# Fitting a nanobody to ribonuclease P protein component 2

The surface this nanobody covers combines helices, a few strands and the loops beside them, with exposed aromatic side chains among charged ones. It belongs to ribonuclease P protein component 2 from unclassified Theionarchaea, and the sequence here may be just one domain.

Target: MTKKTQREKRRYILFELVCEETFKREEIVTGIWNSCLEFLGELGASRTSLWVHEYENKKGIVSCNTRSVDEIIMCLSLVHEIENRKAHIQVKGVSGTIKGLGRCYNGFCR

Starting nanobody: DVQLVESGGGLVQPGGSLRLSCAASESISNIPQMAWYRQGPGEQRELVAVIIGKTLTVYADSVKGRFTISRDNAKNMVYLLMSNLRPEDTAVYYCNRDPLAPWGQGTQVTVSS

Backbone model:
Amino acid sequence: MTKKTQREKRRYILFELVCEETFKREEIVTGIWNSCLEFLGELGASRTSLWVHEYENKKGIVSCNTRSVDEIIMCLSLVHEIENRKAHIQVKGVSGTIKGLGRCYNGFCR
Amino acid sequence: DVQLVESGGGLVQPGGSLRLSCAASESISNIPQMAWYRQGPGEQRELVAVIIGKTLTVYADSVKGRFTISRDNAKNMVYLLMSNLRPEDTAVYYCNRDPLAPWGQGTQVTVSS
């Protein structure tokens, strides 16, 4: 093994929630995790390094390790409800940095 | 920014138990996702457990059934109850609210006979 592990590289995914309802940030985070648990299993979900960084005004940022990007995008696109109410998530951008996402939206990235 | 301080580590024998604590400098009631990570000698930092909201928990396979993550928002605390400890659980344990935030000093857990 090497002397000290380097920080794992990550991807940041900008998403928008499409829904009639208003949801708390915690509800969005739980909904995204539930999708990942359902489709990837607990072991799979735990290996993605999934993290929901922000959510405000139906827009949010999630991150994961680089190898899991396609799986996380799949899990986001498969969301059809949050707290038993209809909701859909649209991916709006993917970047290696949060700054890179800022070109996509006012208020989250810049 | 919320500062997190880990404590509760120590030297224990195999089969022993420890309770790790993570004290936050500010309210954590609005932080939806909190986690424990660990880093063994020469290893990458790995997820141990995450708690989402008050009740949804996800554990690494290696600790499932032995460790319990919990949070007390009124006290601004996150806990990791570790039981049936094994030598391979030896690591520095870190609490985190955001992987982009600086990591704390962690707390050393050493499981050795």

All structures and binding effects here are computed, not measured in a laboratory. Numbering runs sequentially along each chain, without an antibody numbering scheme. Each mutant carries replacements in the binder and is compared with the reference, the best design so far.

## 1. T57->R and R97->G

Do these replacements undermine what the starting design does well?

Result: No, the mutant is predicted to keep pace, and the reference stays.

Binder position 57 only grazes target E42 with either side chain. In CDR3, G97 lacks the backbone hydrogen bond that R97 makes to target W51, while binder D98 loses its bond to target H53 and binder L100 leaves target I98. These contacts appear dispensable here.

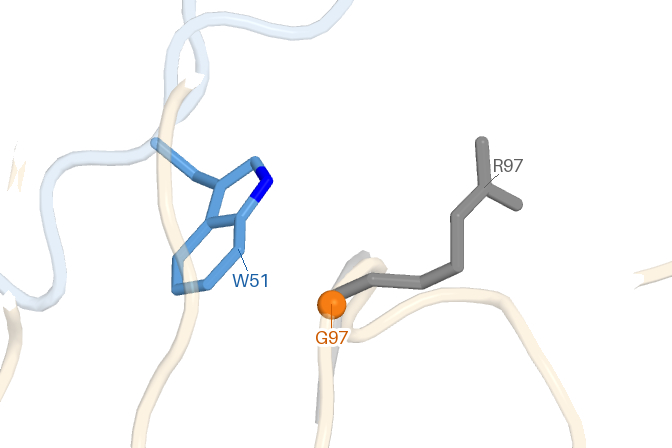
R97->G near target W51, with the old side chain in gray, the new in orange and target residues in blue. Here and below, any dashes link polar atoms that lie close in one sampled model; the discussion ignores those that don't recur across predictions.

## 2. I31->S and I52->V

Could this pair give the target a stronger partner?

Result: Yes, a stronger one is predicted, and it becomes the reference.

Binder position 31 has no steady contact before or after. In CDR2, the smaller valine covers the same helical patch as isoleucine: target V29, T30 and W33. Binder Q33 shifts its packing from target W33 to target V52, and binder R97 loses its bond to target W51. These changes do not clearly explain the gain, and neither replacement can take sole credit.

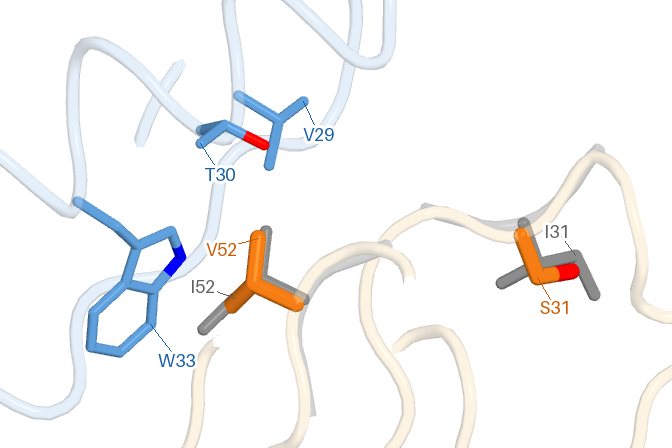
I52->V and I31->S, with target V29, T30 and W33.

## 3. Q33->W and A35->L

After these replacements, does binding go down?

Result: Yes, predicted binding drops sharply.

Binder Q33, in CDR1, nestles against target V29, W51 and V52 and hydrogen-bonds to target W33 and the V52 backbone. Binder A35 rests on target W51. With both enlarged, the nanobody has no reliable placement. Crowding and lost hydrogen bonds are plausible causes.

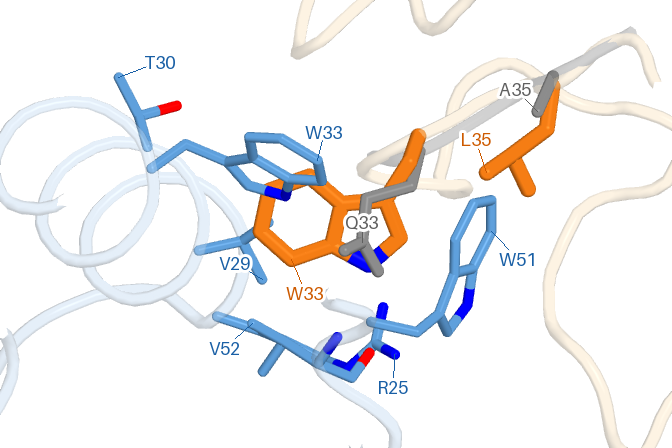
Q33->W and A35->L laid onto the earlier pose, near target V29, W33, W51 and V52.

## 4. V58->F and P99->E

What consequence does this pair have for binding?

Result: Predicted binding becomes much weaker.

In the reference, binder V58 in CDR2 sits among target W33, L37 and S46, and binder P99 in CDR3 lies against target W51 and H53. The mutant's position is too uncertain to read contacts from, so either the added ring or the added charge could be responsible.

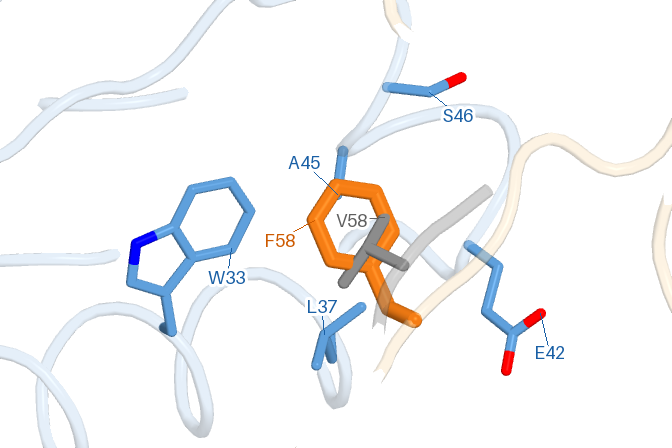
V58->F among target W33, L37, E42 and S46.

## 5. K54->S and V58->F

Does this combination undercut the reference?

Result: Yes, severely in the prediction.

Again no dependable arrangement emerges. Binder K54 only brushes target E26 in the reference, so suspicion falls on the phenylalanine shared with the previous mutant. It may be too large for valine's place.

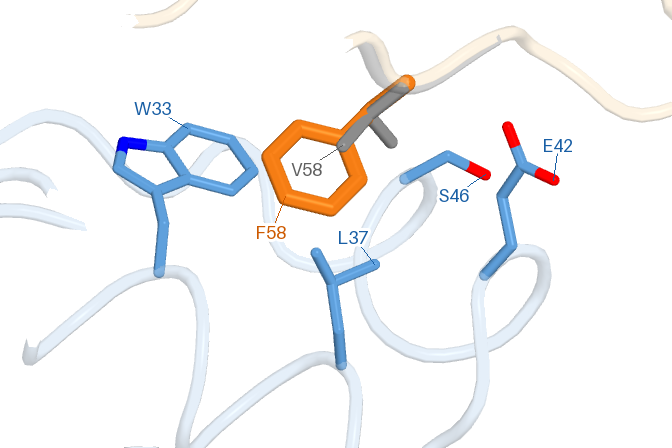
V58->F laid onto the earlier pose, beside target W33, L37 and S46.

## 6. D98->N and L100->W

Do these CDR3 replacements make a stronger partner?

Result: No, a weaker one is predicted.

Binder position 98 stays marginal to target W51 and H53. Tryptophan keeps leucine's contacts with target Y12 and H53 and reaches target R10 and S63 too. Binder R97 regains its backbone bond, while binder P99 leaves target H53. Touching more of the target does not ensure a better fit.

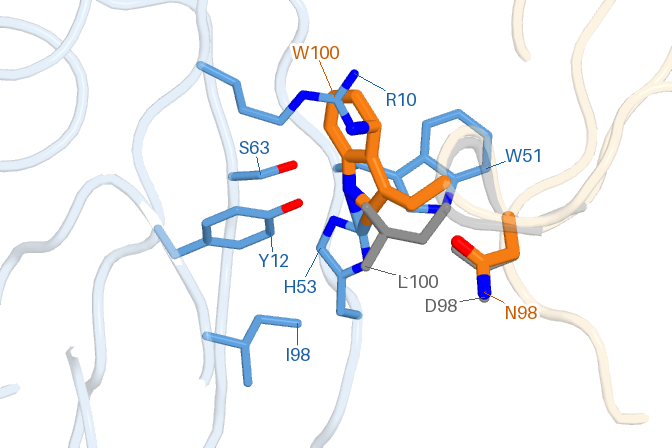
L100->W and D98->N, with target R10, Y12, H53 and S63.

## 7. Q33->Y and R97->Y

Does binding fall with these two tyrosines?

Result: Yes, predicted binding falls steeply.

The model cannot place this mutant with confidence. Binder R97 hardly meets target W51 in the reference, whereas binder Q33 is closely engaged. Losing glutamine's amide, which can both donate and accept hydrogen bonds, is the likelier problem.

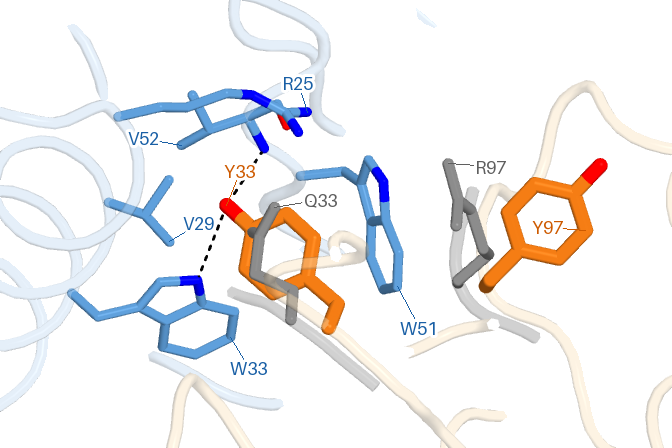
Q33->Y and R97->Y near target V29, W33, W51 and V52.

## 8. V58->Y and D98->M

How does this pair affect binding?

Result: Binding is predicted to become far weaker.

No trustworthy complex results. Binder D98 is peripheral in the reference, though methionine's effect is not isolated. Tyrosine, like phenylalanine, probably overfills the space beside target W33, L37 and S46.

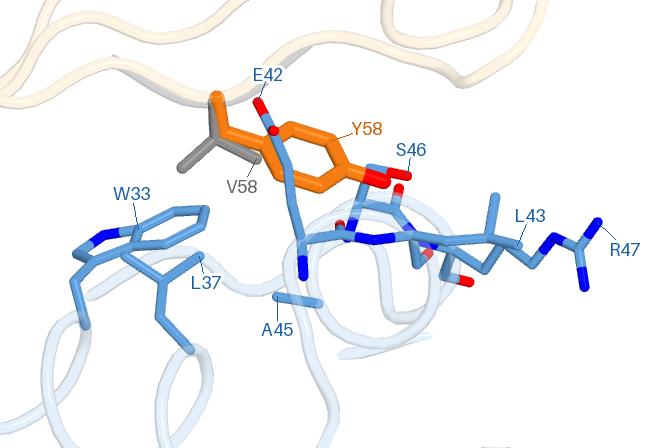
V58->Y laid onto the earlier pose, near target W33, L37 and S46.

## 9. Q33->R and T57->I

Do these replacements erode the reference's fit?

Result: Yes, the predicted loss is large.

The placement is again unresolved. Binder T57 only skims target E42, which points toward position 33. Arginine can donate hydrogen bonds, but its length and charge may suit the space between target W33 and W51 no better than a ring does.

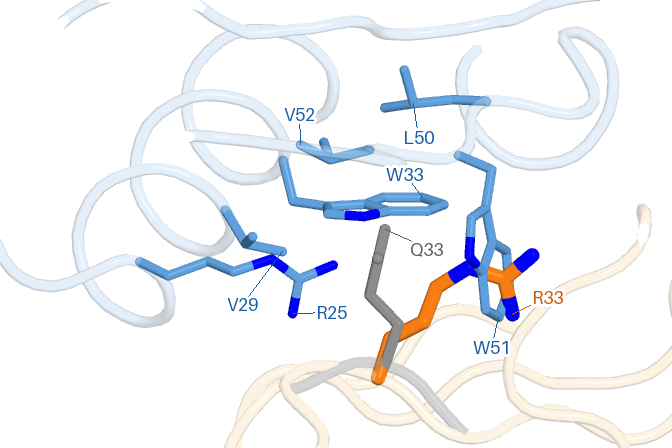
Q33->R laid onto the earlier pose, near target W33, L50, W51 and V52.

## 10. V50->F and Y59->K

Does the target gain a stronger partner from these CDR2 replacements?

Result: No, a much weaker one is predicted.

Binder position 50 still touches target W33 and W51, and position 59 keeps its backbone bond to target E42. Nearby, binder Q33 trades packing with target V29 and V52 for W33, and binder K64 stops packing against target E42. Phenylalanine may crowd the tryptophans, but the contacts hardly explain so large a drop.

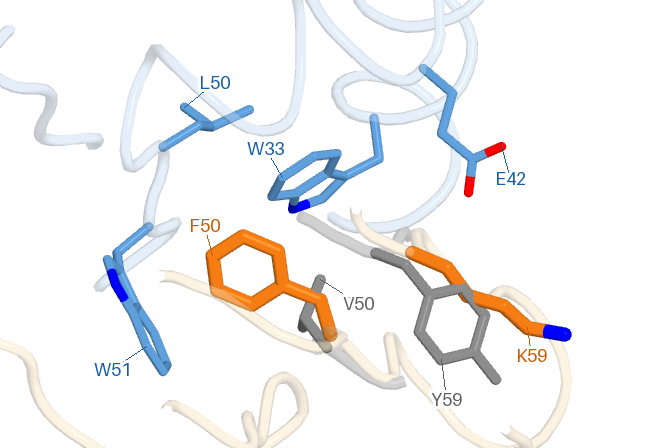
V50->F and Y59->K, with target W33, E42 and W51.

## 11. P32->S and T57->F

Does binding decline after these replacements?

Result: Yes, the predicted decline is steep.

Binder P32, in CDR1, lies against target R25, E26 and V29. Serine loses R25 and gives up proline's rigidity. The binder's new F57 makes only glancing contact with target E42. Either replacement could be responsible.

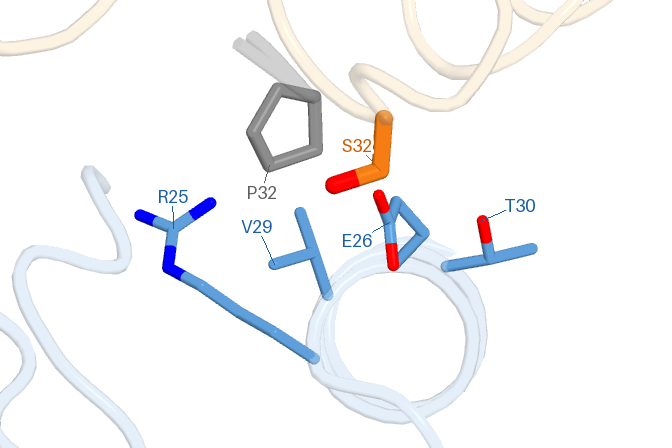
P32->S beside target R25, E26 and V29.

## 12. V58->T and L100->F

What do these replacements do to binding?

Result: Predicted binding becomes far weaker.

The nanobody shifts on the target. Threonine, valine-sized but polar, keeps only target L37 of valine's partners. Binder F100 leaves target Y12 and H53 for R10, S49, C64 and N65. Binder D98 gains a salt bridge to target R10, but binder P32, V50 and L56 lose packing. Position 58 may need nonpolar character as well as small size.

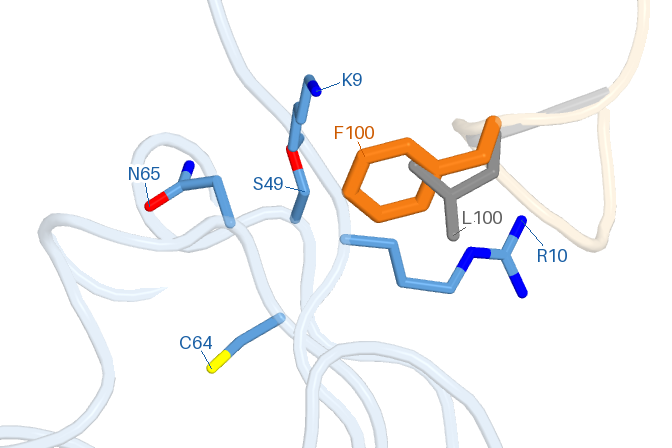
L100->F near target R10, S49, C64 and N65, with the old binder laid onto the new pose.

## 13. Y59->Q and R97->E

Does this pair undermine the reference?

Result: Yes, predicted binding is worse.

Binder position 59 loses its backbone hydrogen bond to target E42, perhaps because the chain settles differently without tyrosine. Position 97 reverses charge but remains at the fringe of target W51. The lost bond may contribute, though the replacements cannot be separated.

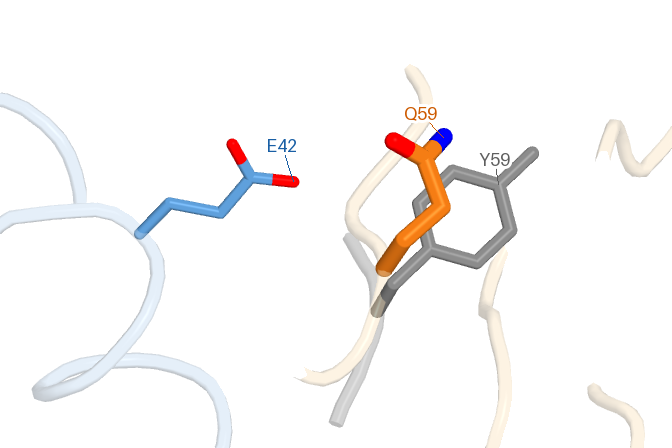
Y59->Q beside target E42.

## 14. P99->E and A101->N

Could these CDR3 replacements offer a stronger partner?

Result: Yes, a stronger one is predicted, and it becomes the reference.

Glutamate keeps proline's contacts with target W51 and H53, and adds a salt bridge to target R10 and a hydrogen bond to target Y12. A carboxylate suits both partners. Binder Y37 gains a hydrogen bond to target W51, as binder V50 leaves that residue. Binder Q33 trades packing with target V29 and V52 for W33 and bonds to the target's L50 backbone.

Binder position 101 makes no steady contact either way, so glutamate is the likelier contributor. That also points to V58->F as the trouble in mutant 4.

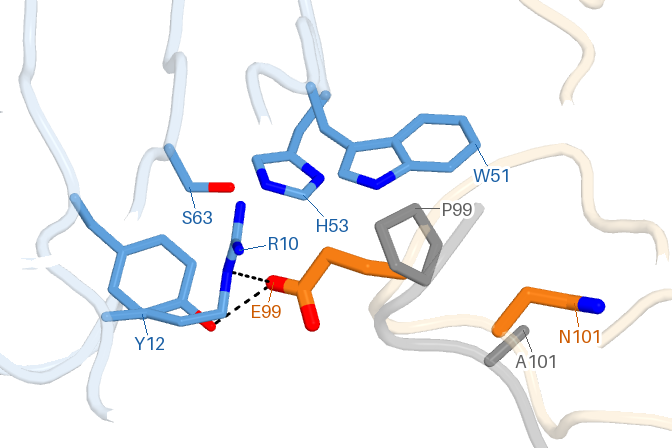
P99->E and A101->N, with target R10, Y12, W51 and H53.

## 15. N30->S and P32->Y

Does binding go down with these CDR1 replacements?

Result: No, it is predicted to stay level, and the reference stays.

Binder S30 bonds to target E26, replacing asparagine's backbone bond to target R25. Tyrosine keeps only R25 of proline's partners, and binder Q33 loses its bond to target V52. However, binder S31 now engages target R25 and E26, which may compensate.

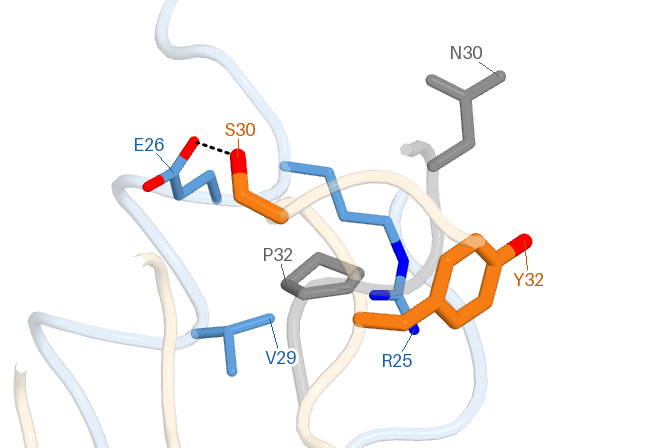
P32->Y and N30->S, with target R25, E26 and V29.

## 16. V50->I and D98->Y

What consequence do these larger side chains have?

Result: Predicted binding becomes much weaker.

Binder I50 reaches target W51 as well as W33. Binder Y98 lies against target W51 and H53 but lacks aspartate's hydrogen bond to H53. Binder Y37 and Q33 lose their bonds to target W51 and L50, respectively, although binder R97 regains one to W51. Extra bulk may disturb this polar network.

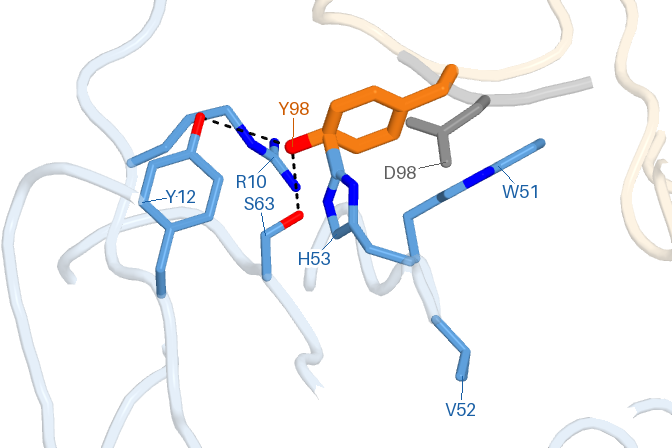
D98->Y near target R10, Y12, W51 and H53.

## 17. R97->V and L100->M

Does this pair compromise what the reference does well?

Result: No, it is predicted to keep pace, and the reference stays.

Binder position 97 remains marginal. Flexible, nonpolar methionine preserves leucine's contacts with target Y12, H53 and I98. Binder E99 loses its bond to target Y12 and its packing with H53, but keeps the salt bridge.

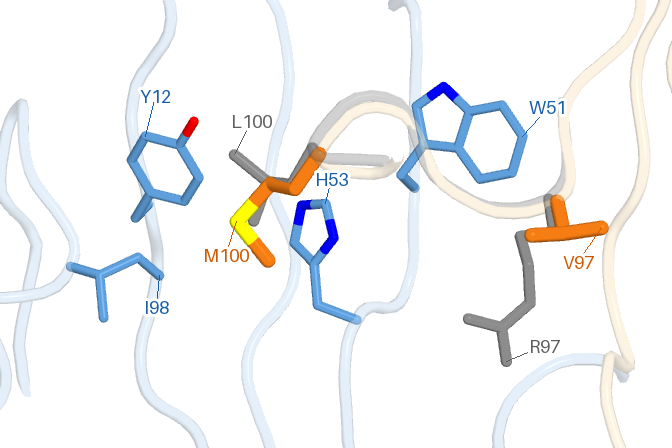
L100->M and R97->V, with target Y12, W51, H53 and I98.

## 18. N30->G and A35->I

Do these replacements give the target a stronger partner?

Result: No, an equivalent one is predicted, and the reference stays.

Binder G30 loses the backbone bond to target R25. Binder I35 rests on target W51 as alanine does, while binder Q33 shifts toward target V29 and V52 and drops its bond to L50. Room for isoleucine suggests that Q33->W is the main problem in mutant 3.

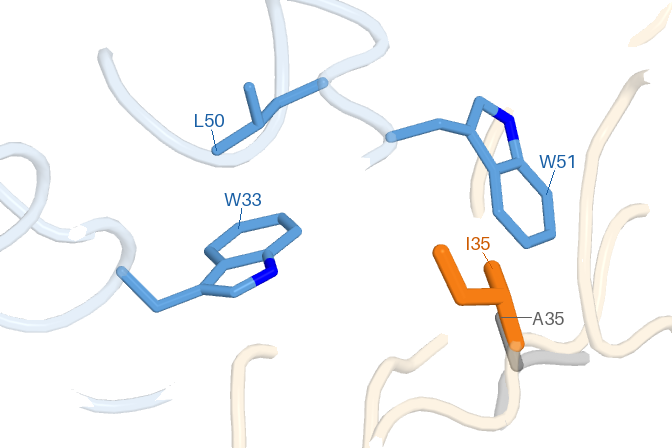
A35->I beside target W33, L50 and W51.

## What this target wants from a binder

The best design is mutant 14, carrying I31->S, I52->V, P99->E and A101->N. It is predicted to bind better than the start, with a confidently modelled interface.

Final nanobody: DVQLVESGGGLVQPGGSLRLSCAASESISNSPQMAWYRQGPGEQRELVAVIVGKTLTVYADSVKGRFTISRDNAKNMVYLLMSNLRPEDTAVYYCNRDELNPWGQGTQVTVSS

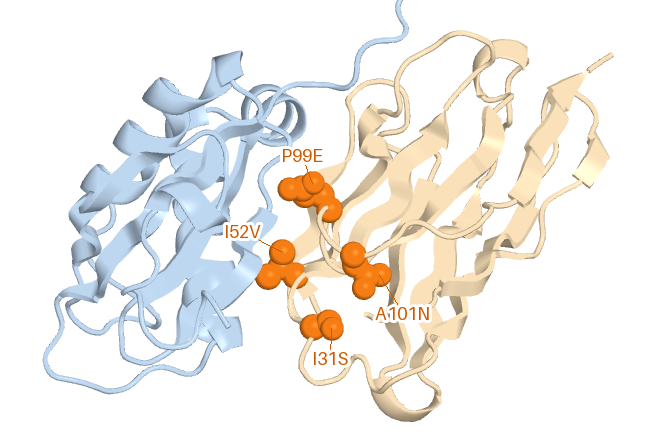
The final complex, with the target in pale blue, the binder in pale orange and the side chains that differ from the start as orange spheres.

The predictions favor compact side chains around target W33 and W51: binder glutamine at 33 for hydrogen bonding, and valines at 50, 52 and 58 for nonpolar packing. On the target's strands, they favor binder glutamate at 99 facing target R10, aspartate at 98 beside target H53, and leucine or methionine at 100 against target Y12. The modelled interface also uses binder Y37 at target W51, P32 on the helix around target V29, and Y59 and K64 at target E42.

Binder positions 30, 35 and 97 tolerate some variation. The predictions argue against rings or arginine at 33, rings or threonine at 58, anything larger than valine at 50, and rings at 100. Since every replacement comes paired with another, these preferences remain inferences, firmest where a pattern repeats, as at 33 and 58.